# Nanobody design against a bacterial cupin domain-containing protein

The target is a bacterial cupin domain-containing protein.

Target sequence: MEARDIIKKLRLKPLEPEGGYFREIFRSEIEIDARQIRPEYDGMRALFTVIYYLITEDTSSAPHRLLSDEIWFFHTGDPVELLIASPQNKTRRIILGEDILDGQKFQAHIPAGWTQSARLFAVKRGFALVSTVVMPGFEEKDFSLVK

Starting nanobody, numbered sequentially: QVQLQESGGGLVQAGGSLRLSCAASGGTSSIGAMAWFRQAPGKAREFAAGISRKGTITDYEDSVKGRFTISRDNAKNTMYLQMNSLKPEDTAVYYCAAARWDILNEHYEESEYHYWGKGTQVTVSS

Modelled complex:
Amino acid sequence: MEARDIIKKLRLKPLEPEGGYFREIFRSEIEIDARQIRPEYDGMRALFTVIYYLITEDTSSAPHRLLSDEIWFFHTGDPVELLIASPQNKTRRIILGEDILDGQKFQAHIPAGWTQSARLFAVKRGFALVSTVVMPGFEEKDFSLVK
Amino acid sequence: QVQLQESGGGLVQAGGSLRLSCAASGGTSSIGAMAWFRQAPGKAREFAAGISRKGTITDYEDSVKGRFTISRDNAKNTMYLQMNSLKPEDTAVYYCAAARWDILNEHYEESEYHYWGKGTQVTVSS
Repeated sequence: MEARDIIKKLRLKPLEPEGGYFREIFRSEIEIDARQIRPEYDGMRALFTVIYYLITEDTSSAPHRLLSDEIWFFHTGDPVELLIASPQNKTRRIILGEDILDGQKFQAHIPAGWTQSARLFAVKRGFALVSTVVMPGFEEKDFSLVK
Repeated sequence: QVQLQESGGGLVQAGGSLRLSCAASGGTSSIGAMAWFRQAPGKAREFAAGISRKGTITDYEDSVKGRFTISRDNAKNTMYLQMNSLKPEDTAVYYCAAARWDILNEHYEESEYHYWGKGTQVTVSS
């Protein structure tokens, strides 16, 4: 199974400007006034959104922030190095993958407003497939690149 | 019961190098991740470097990244910390820590570690 087969089968598209490939697979029909959660929101948001996300050998998730909380769920492929940093620039490194007996994790939570970036950790298959959940649901205005 | 013994501390001039060792004994098959913590005078003990059970995942506090290298030799039940380009700010008691074989969430969290050595003093003179 190659990255291009996954892209074709799951109908993934390039994720600009972050990098990698994605498709939104769920958007909650329930909406909430997200201003009640954080004042930075400008109004209503879906309760949550879910995407497939694919990182390949030649792509990465560029450093960025979201207004919302995000959870990554590892499905298959090479392990993923996820680098996150608090607003006070305390850095943390999480390896998503299947080897849970060596400290890899199937999921990781990225708190709202934290900086995040990701890339393949140990390239064997040349890809990693994950899902991410964003709560409140993702809107482009909630995203910003870092550096 | 797991026991950890640090060695290799001492006095060194700024810019110098030291290699710390942590020998584990007693029930070592129950040891998973290991780490070095350090406590400078008058400060809280803080994470310096950590290593997963197989040694494939390492993590470092930002102030030591690029200067310190953690490693382990599971056949010898020993973990090492190679400390290069030492600065006076690296002066501290260095503690070896080990977690039970359970899955660890965070290498840097002191609460994740169940066994501790007594520490070894590292002093870096200017």

All structures and effects on binding here come from computation, not from experiment.

## Variant 1

The nanobody receives T56P and I57L in CDR2 and Y108T in CDR3. T56 hydrogen-bonds to target D102, I57 rests against target I95, G103 and F121, and Y108 lies along and hydrogen-bonds to target R92. The variant is expected to be a much weaker binder than the start. It cannot be placed reliably on the target, so the cause is unclear.

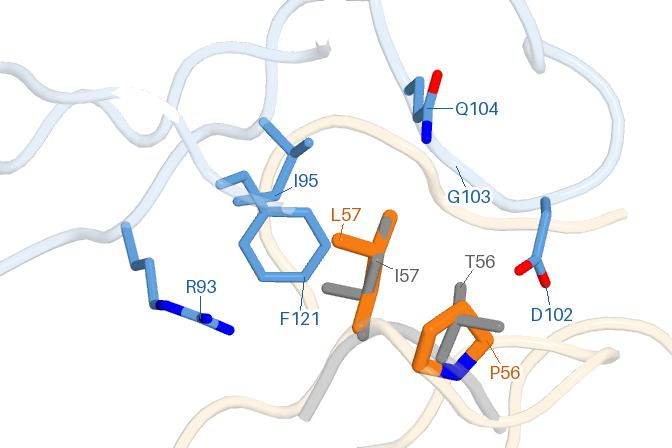
I57L and T56P overlaid on the earlier pose near target I95, D102 and F121, with old side chains gray, new ones orange and target residues blue. Dashes in these pictures mark polar contacts in a single prediction; the text goes by what most predictions agree on, which may be fewer bonds.

## Variant 2

S52K replaces a CDR2 serine that nestles against and hydrogen-bonds to target D102, while E106I replaces a CDR3 glutamate grazing target R92 and K105. A much weaker binder is expected, and its position is uncertain. Lysine could complement D102 in charge but may be too long to fit.

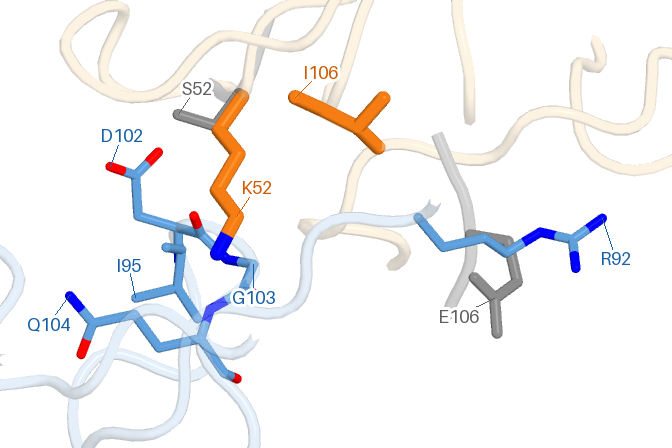
S52K and E106I overlaid on the earlier pose near target R92 and D102.

## Variant 3

T56G removes the side chain bonded to target D102, and D59F replaces a CDR2 aspartate that only brushes target R93. This pair is expected to make a much stronger binder and becomes the best design so far. G56 bonds to D102 through its backbone and F59 lies against R93, although nanobody I103 loses touch with target I100. Glycine may let the loop settle, and an aromatic ring suits arginine's flat surface, but their contributions cannot be separated.

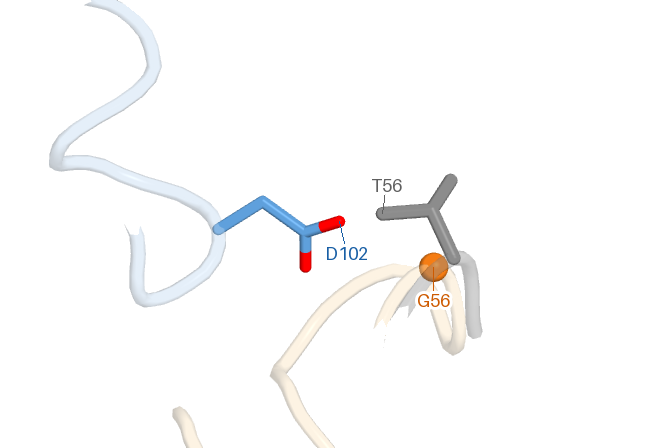
T56G beside target D102.

## Variant 4

I57R and T58Q alter neighbors in CDR2: I57 touches target I95 and G103, and T58 makes a backbone hydrogen bond to target R93. Against variant 3, this is expected to be a far weaker binder. No dependable pose emerges; charged arginine may suit the nonpolar patch poorly.

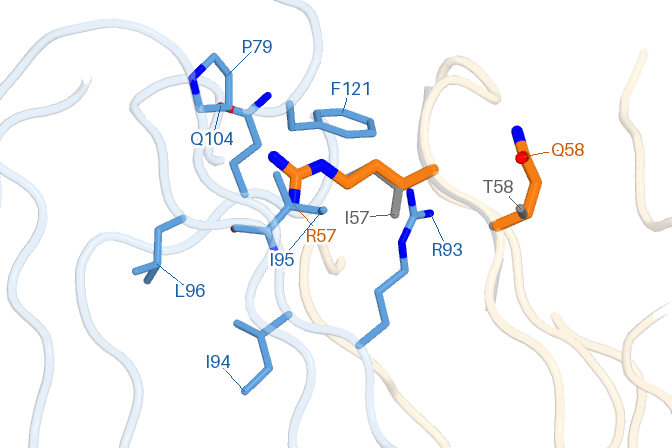
I57R and T58Q overlaid on the earlier pose near target R93, I95 and F121.

## Variant 5

S52H puts a ring in place of the serine bonded to target D102, and N105Y enlarges a CDR3 residue that skims target K105. The expectation is a much weaker binder, with no trustworthy placement. Crowding at either site is possible.

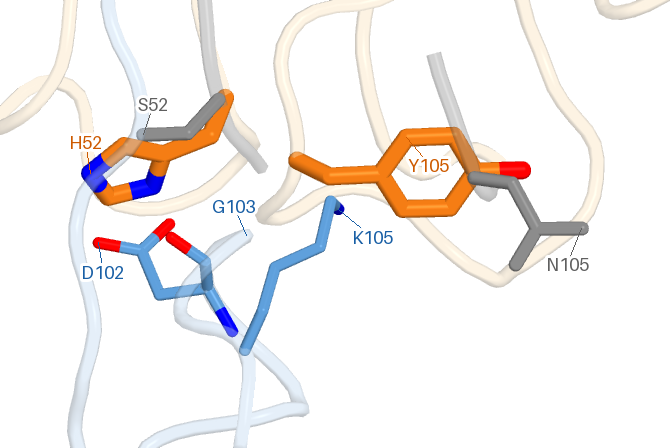
N105Y and S52H overlaid on the earlier pose near target D102 and K105.

## Variant 6

The replacements are K54S, F59L and Y108R. K54 forms a salt bridge with target D99 and contacts target D102, F59 covers target R93, and Y108 lies along target R92 while bonding to the R93 backbone. Together they are expected to give a far weaker binder. The pose is unresolved, but serine cannot form the salt bridge, and R108 would face a like charge.

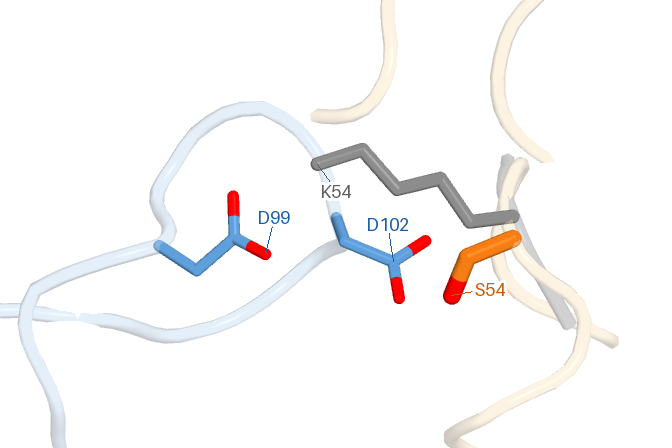
K54S overlaid on the earlier pose near target D99 and D102.

## Variant 7

I57S shrinks the side chain touching target I95 and G103, and T58E adds charge where the backbone bonds to target R93. This variant is expected to be a much weaker binder. Its placement is unreliable, though serine plausibly offers I95 too little nonpolar surface.

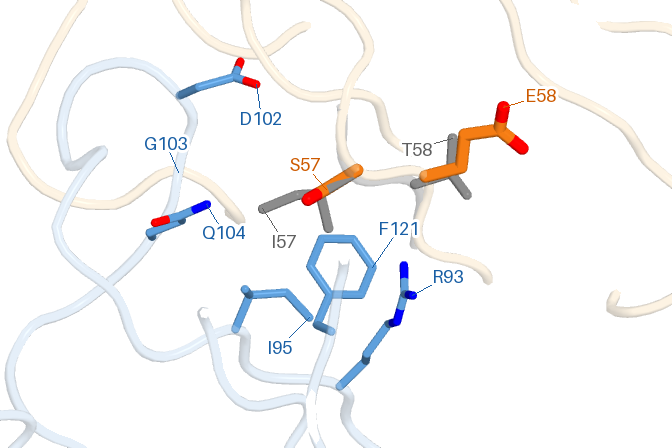
I57S and T58E overlaid on the earlier pose near target R93, I95 and F121.

## Variant 8

G55Y adds bulk to a CDR2 glycine at the edge of target D102. F59E and Y108D put acids in place of the rings against target R93 and R92. A far weaker binder is expected, without a credible pose. Opposite charges may be no substitute for aromatic contact, or Y55 may distort the loop.

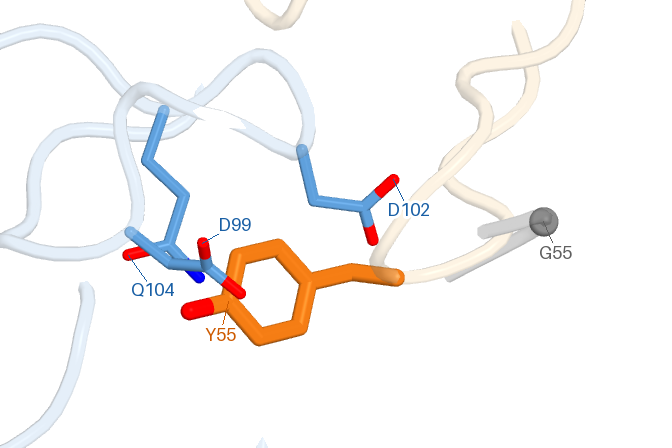
G55Y overlaid on the earlier pose near target D99, D102 and Q104.

## Variant 9

N105D and H107F change CDR3 residues that lightly brush target K105 and G103, respectively. The result is expected to be a stronger binder than variant 3 and becomes the best design so far. D105 makes a backbone hydrogen bond to K105, F107 settles against G103, and framework K65 gains a hydrogen bond to target T91. An acid may suit the nearby lysine, and glycine leaves room for a ring, but neither replacement is tested alone.

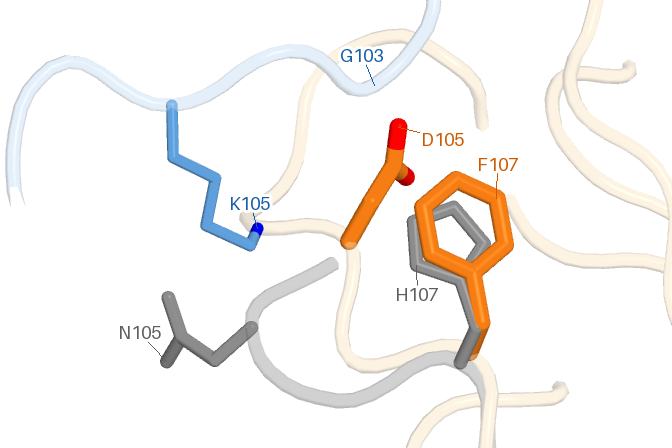
N105D and H107F near target G103 and K105, with the old binder overlaid on the new pose.

## Variant 10

T58S trims the residue whose backbone bonds to target R93, and W101I replaces a CDR3 tryptophan resting on target L101. Compared with variant 9, a weaker binder is expected. S58 keeps the bond and nanobody L104 gains a backbone bond to target K105, but I101 makes no lasting contact. Losing the tryptophan's nonpolar surface may be the cost.

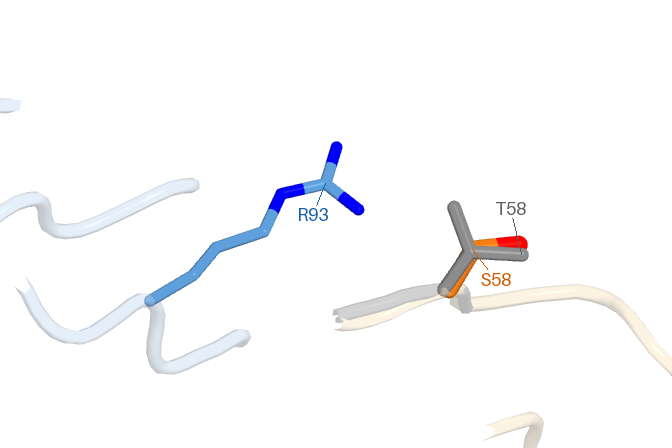
T58S beside target R93.

## Variant 11

T58S and W101I, at the contacts with target R93 and L101, are joined by H114D, at a CDR3 position without persistent target contact. This too is expected to be a weaker binder than variant 9. S58 retains its bond, while neither I101 nor D114 engages the target, so the added acid offers no evident rescue.

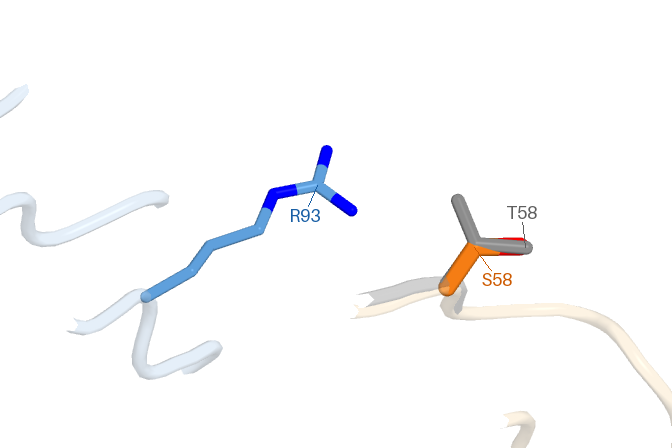
T58S next to target R93.

## Variant 12

S52N and G56R replace residues hydrogen-bonded to target D102, and D105Q replaces one whose backbone bonds to target K105. The combination is expected to be a much weaker binder. N52 preserves the D102 contacts and also bonds to its backbone, but R56 merely grazes target F121 and Q105 only skims K105. Nanobody I57 shifts from target G103 toward F121. The lost backbone bonds probably outweigh the gains.

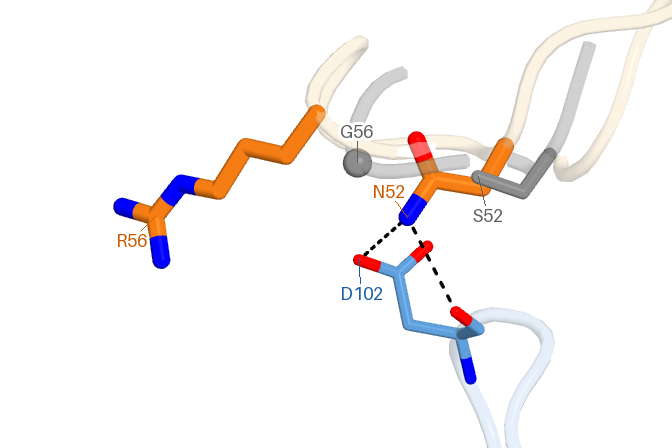
S52N and G56R around target D102.

## Variant 13

R53L replaces a CDR2 residue whose backbone bonds to target D102, and G55N replaces the glycine just touching D102. A far weaker binder is expected, and the pose is indeterminate. The loop may need glycine's flexibility or arginine's charge near this acidic patch.

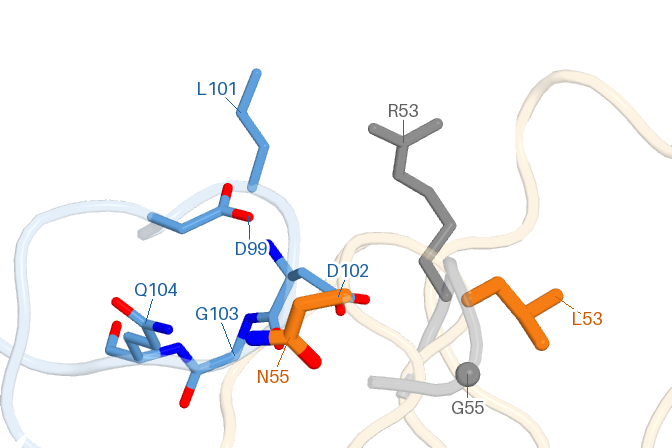
R53L and G55N overlaid on the earlier pose near target D99 and D102.

## Variant 14

F59L, F107L and Y108R replace the rings lying against target R93, G103 and R92, respectively. This is expected to be a much weaker binder. None of the new residues holds a contact, and framework D62 lets go of target T91, although nanobody L104 gains a backbone bond to target K105. The rings together appear to anchor this side of the interface.

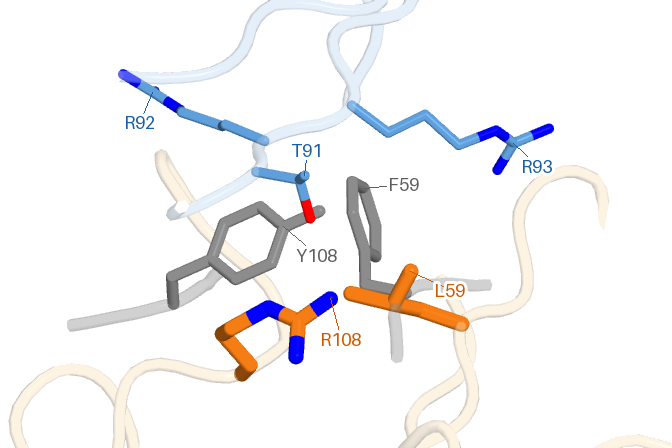
Y108R and F59L near target T91, R92 and R93.

## Variant 15

I31L changes a CDR1 residue with no lasting target contact, I57T alters the contact with target I95 and G103, and W101P removes the ring on target L101. The expected result is a far weaker binder. L31 and P101 stay off the target, while T57 touches I95 and target F121 but leaves G103. Reduced nonpolar contact or a proline-stiffened CDR3 could be responsible.

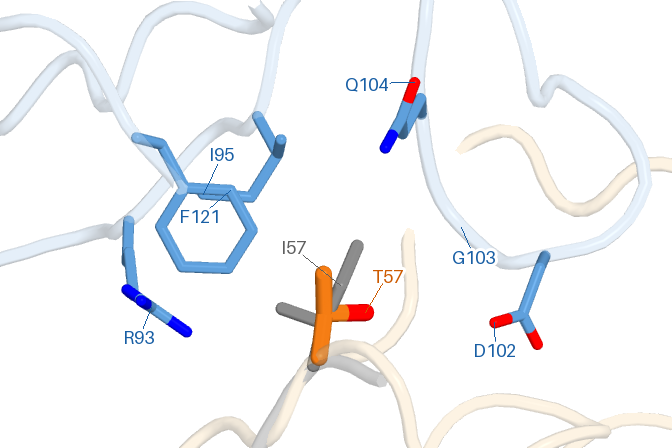
I57T near target I95, G103 and F121.

## Variant 16

T58S and W101I, at the contacts with target R93 and L101, are combined with I103G, at a CDR3 position no longer engaging the target. This variant is expected to be a stronger binder than variant 9 and is kept. S58 retains its bond, and neither I101 nor G103 holds a contact. Elsewhere, nanobody I57 reaches target F121, L104 bonds through its backbone to target K105, and D105 meets target G103. Only I103G distinguishes this from variant 10, so it accounts for the reversal in this background, perhaps by letting CDR3 relax.

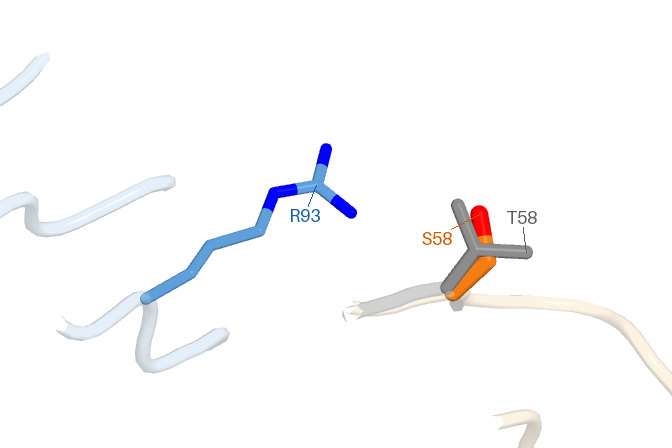
T58S alongside target R93.

## Final design and target preferences

Variant 16 is the best overall. It carries T56G, T58S, D59F, W101I, I103G, N105D and H107F, has a confidently modelled interface, and is expected to be a much stronger binder than the start.

Final sequence: QVQLQESGGGLVQAGGSLRLSCAASGGTSSIGAMAWFRQAPGKAREFAAGISRKGGISFYEDSVKGRFTISRDNAKNTMYLQMNSLKPEDTAVYYCAAARIDGLDEFYEESEYHYWGKGTQVTVSS

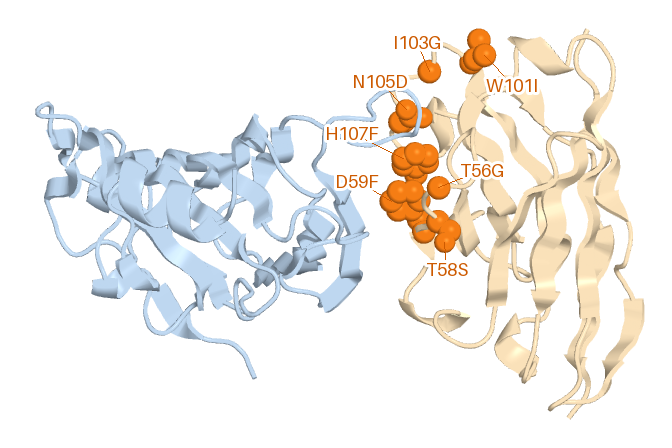
The final complex, with the target pale blue, the binder pale orange and side chains that differ from the start as orange spheres.

The predictions favor a CDR2 that wraps target D102 with small residues at 52, 55 and 56 and backbone hydrogen bonds from R53, K54 and G56, while K54 pairs with target D99. Nonpolar I57 covers target I95, G103 and F121, and S58 bonds to target R93 through its backbone.

They also favor aromatic F59, F107 and Y108 against target R93, G103 and R92, respectively. Nanobody E106 and E109 form salt bridges with target K105 and R92, the L104 and D105 backbones bond to K105, and framework D62 holds target T91. Nanobody W101 appears dispensable when position 103 is glycine.

The changes to avoid, judging from combined replacements, are enlarging positions 52, 55 or 56, replacing I57, and exchanging the rings at 59, 107 and 108 for aliphatic, small polar or charged side chains.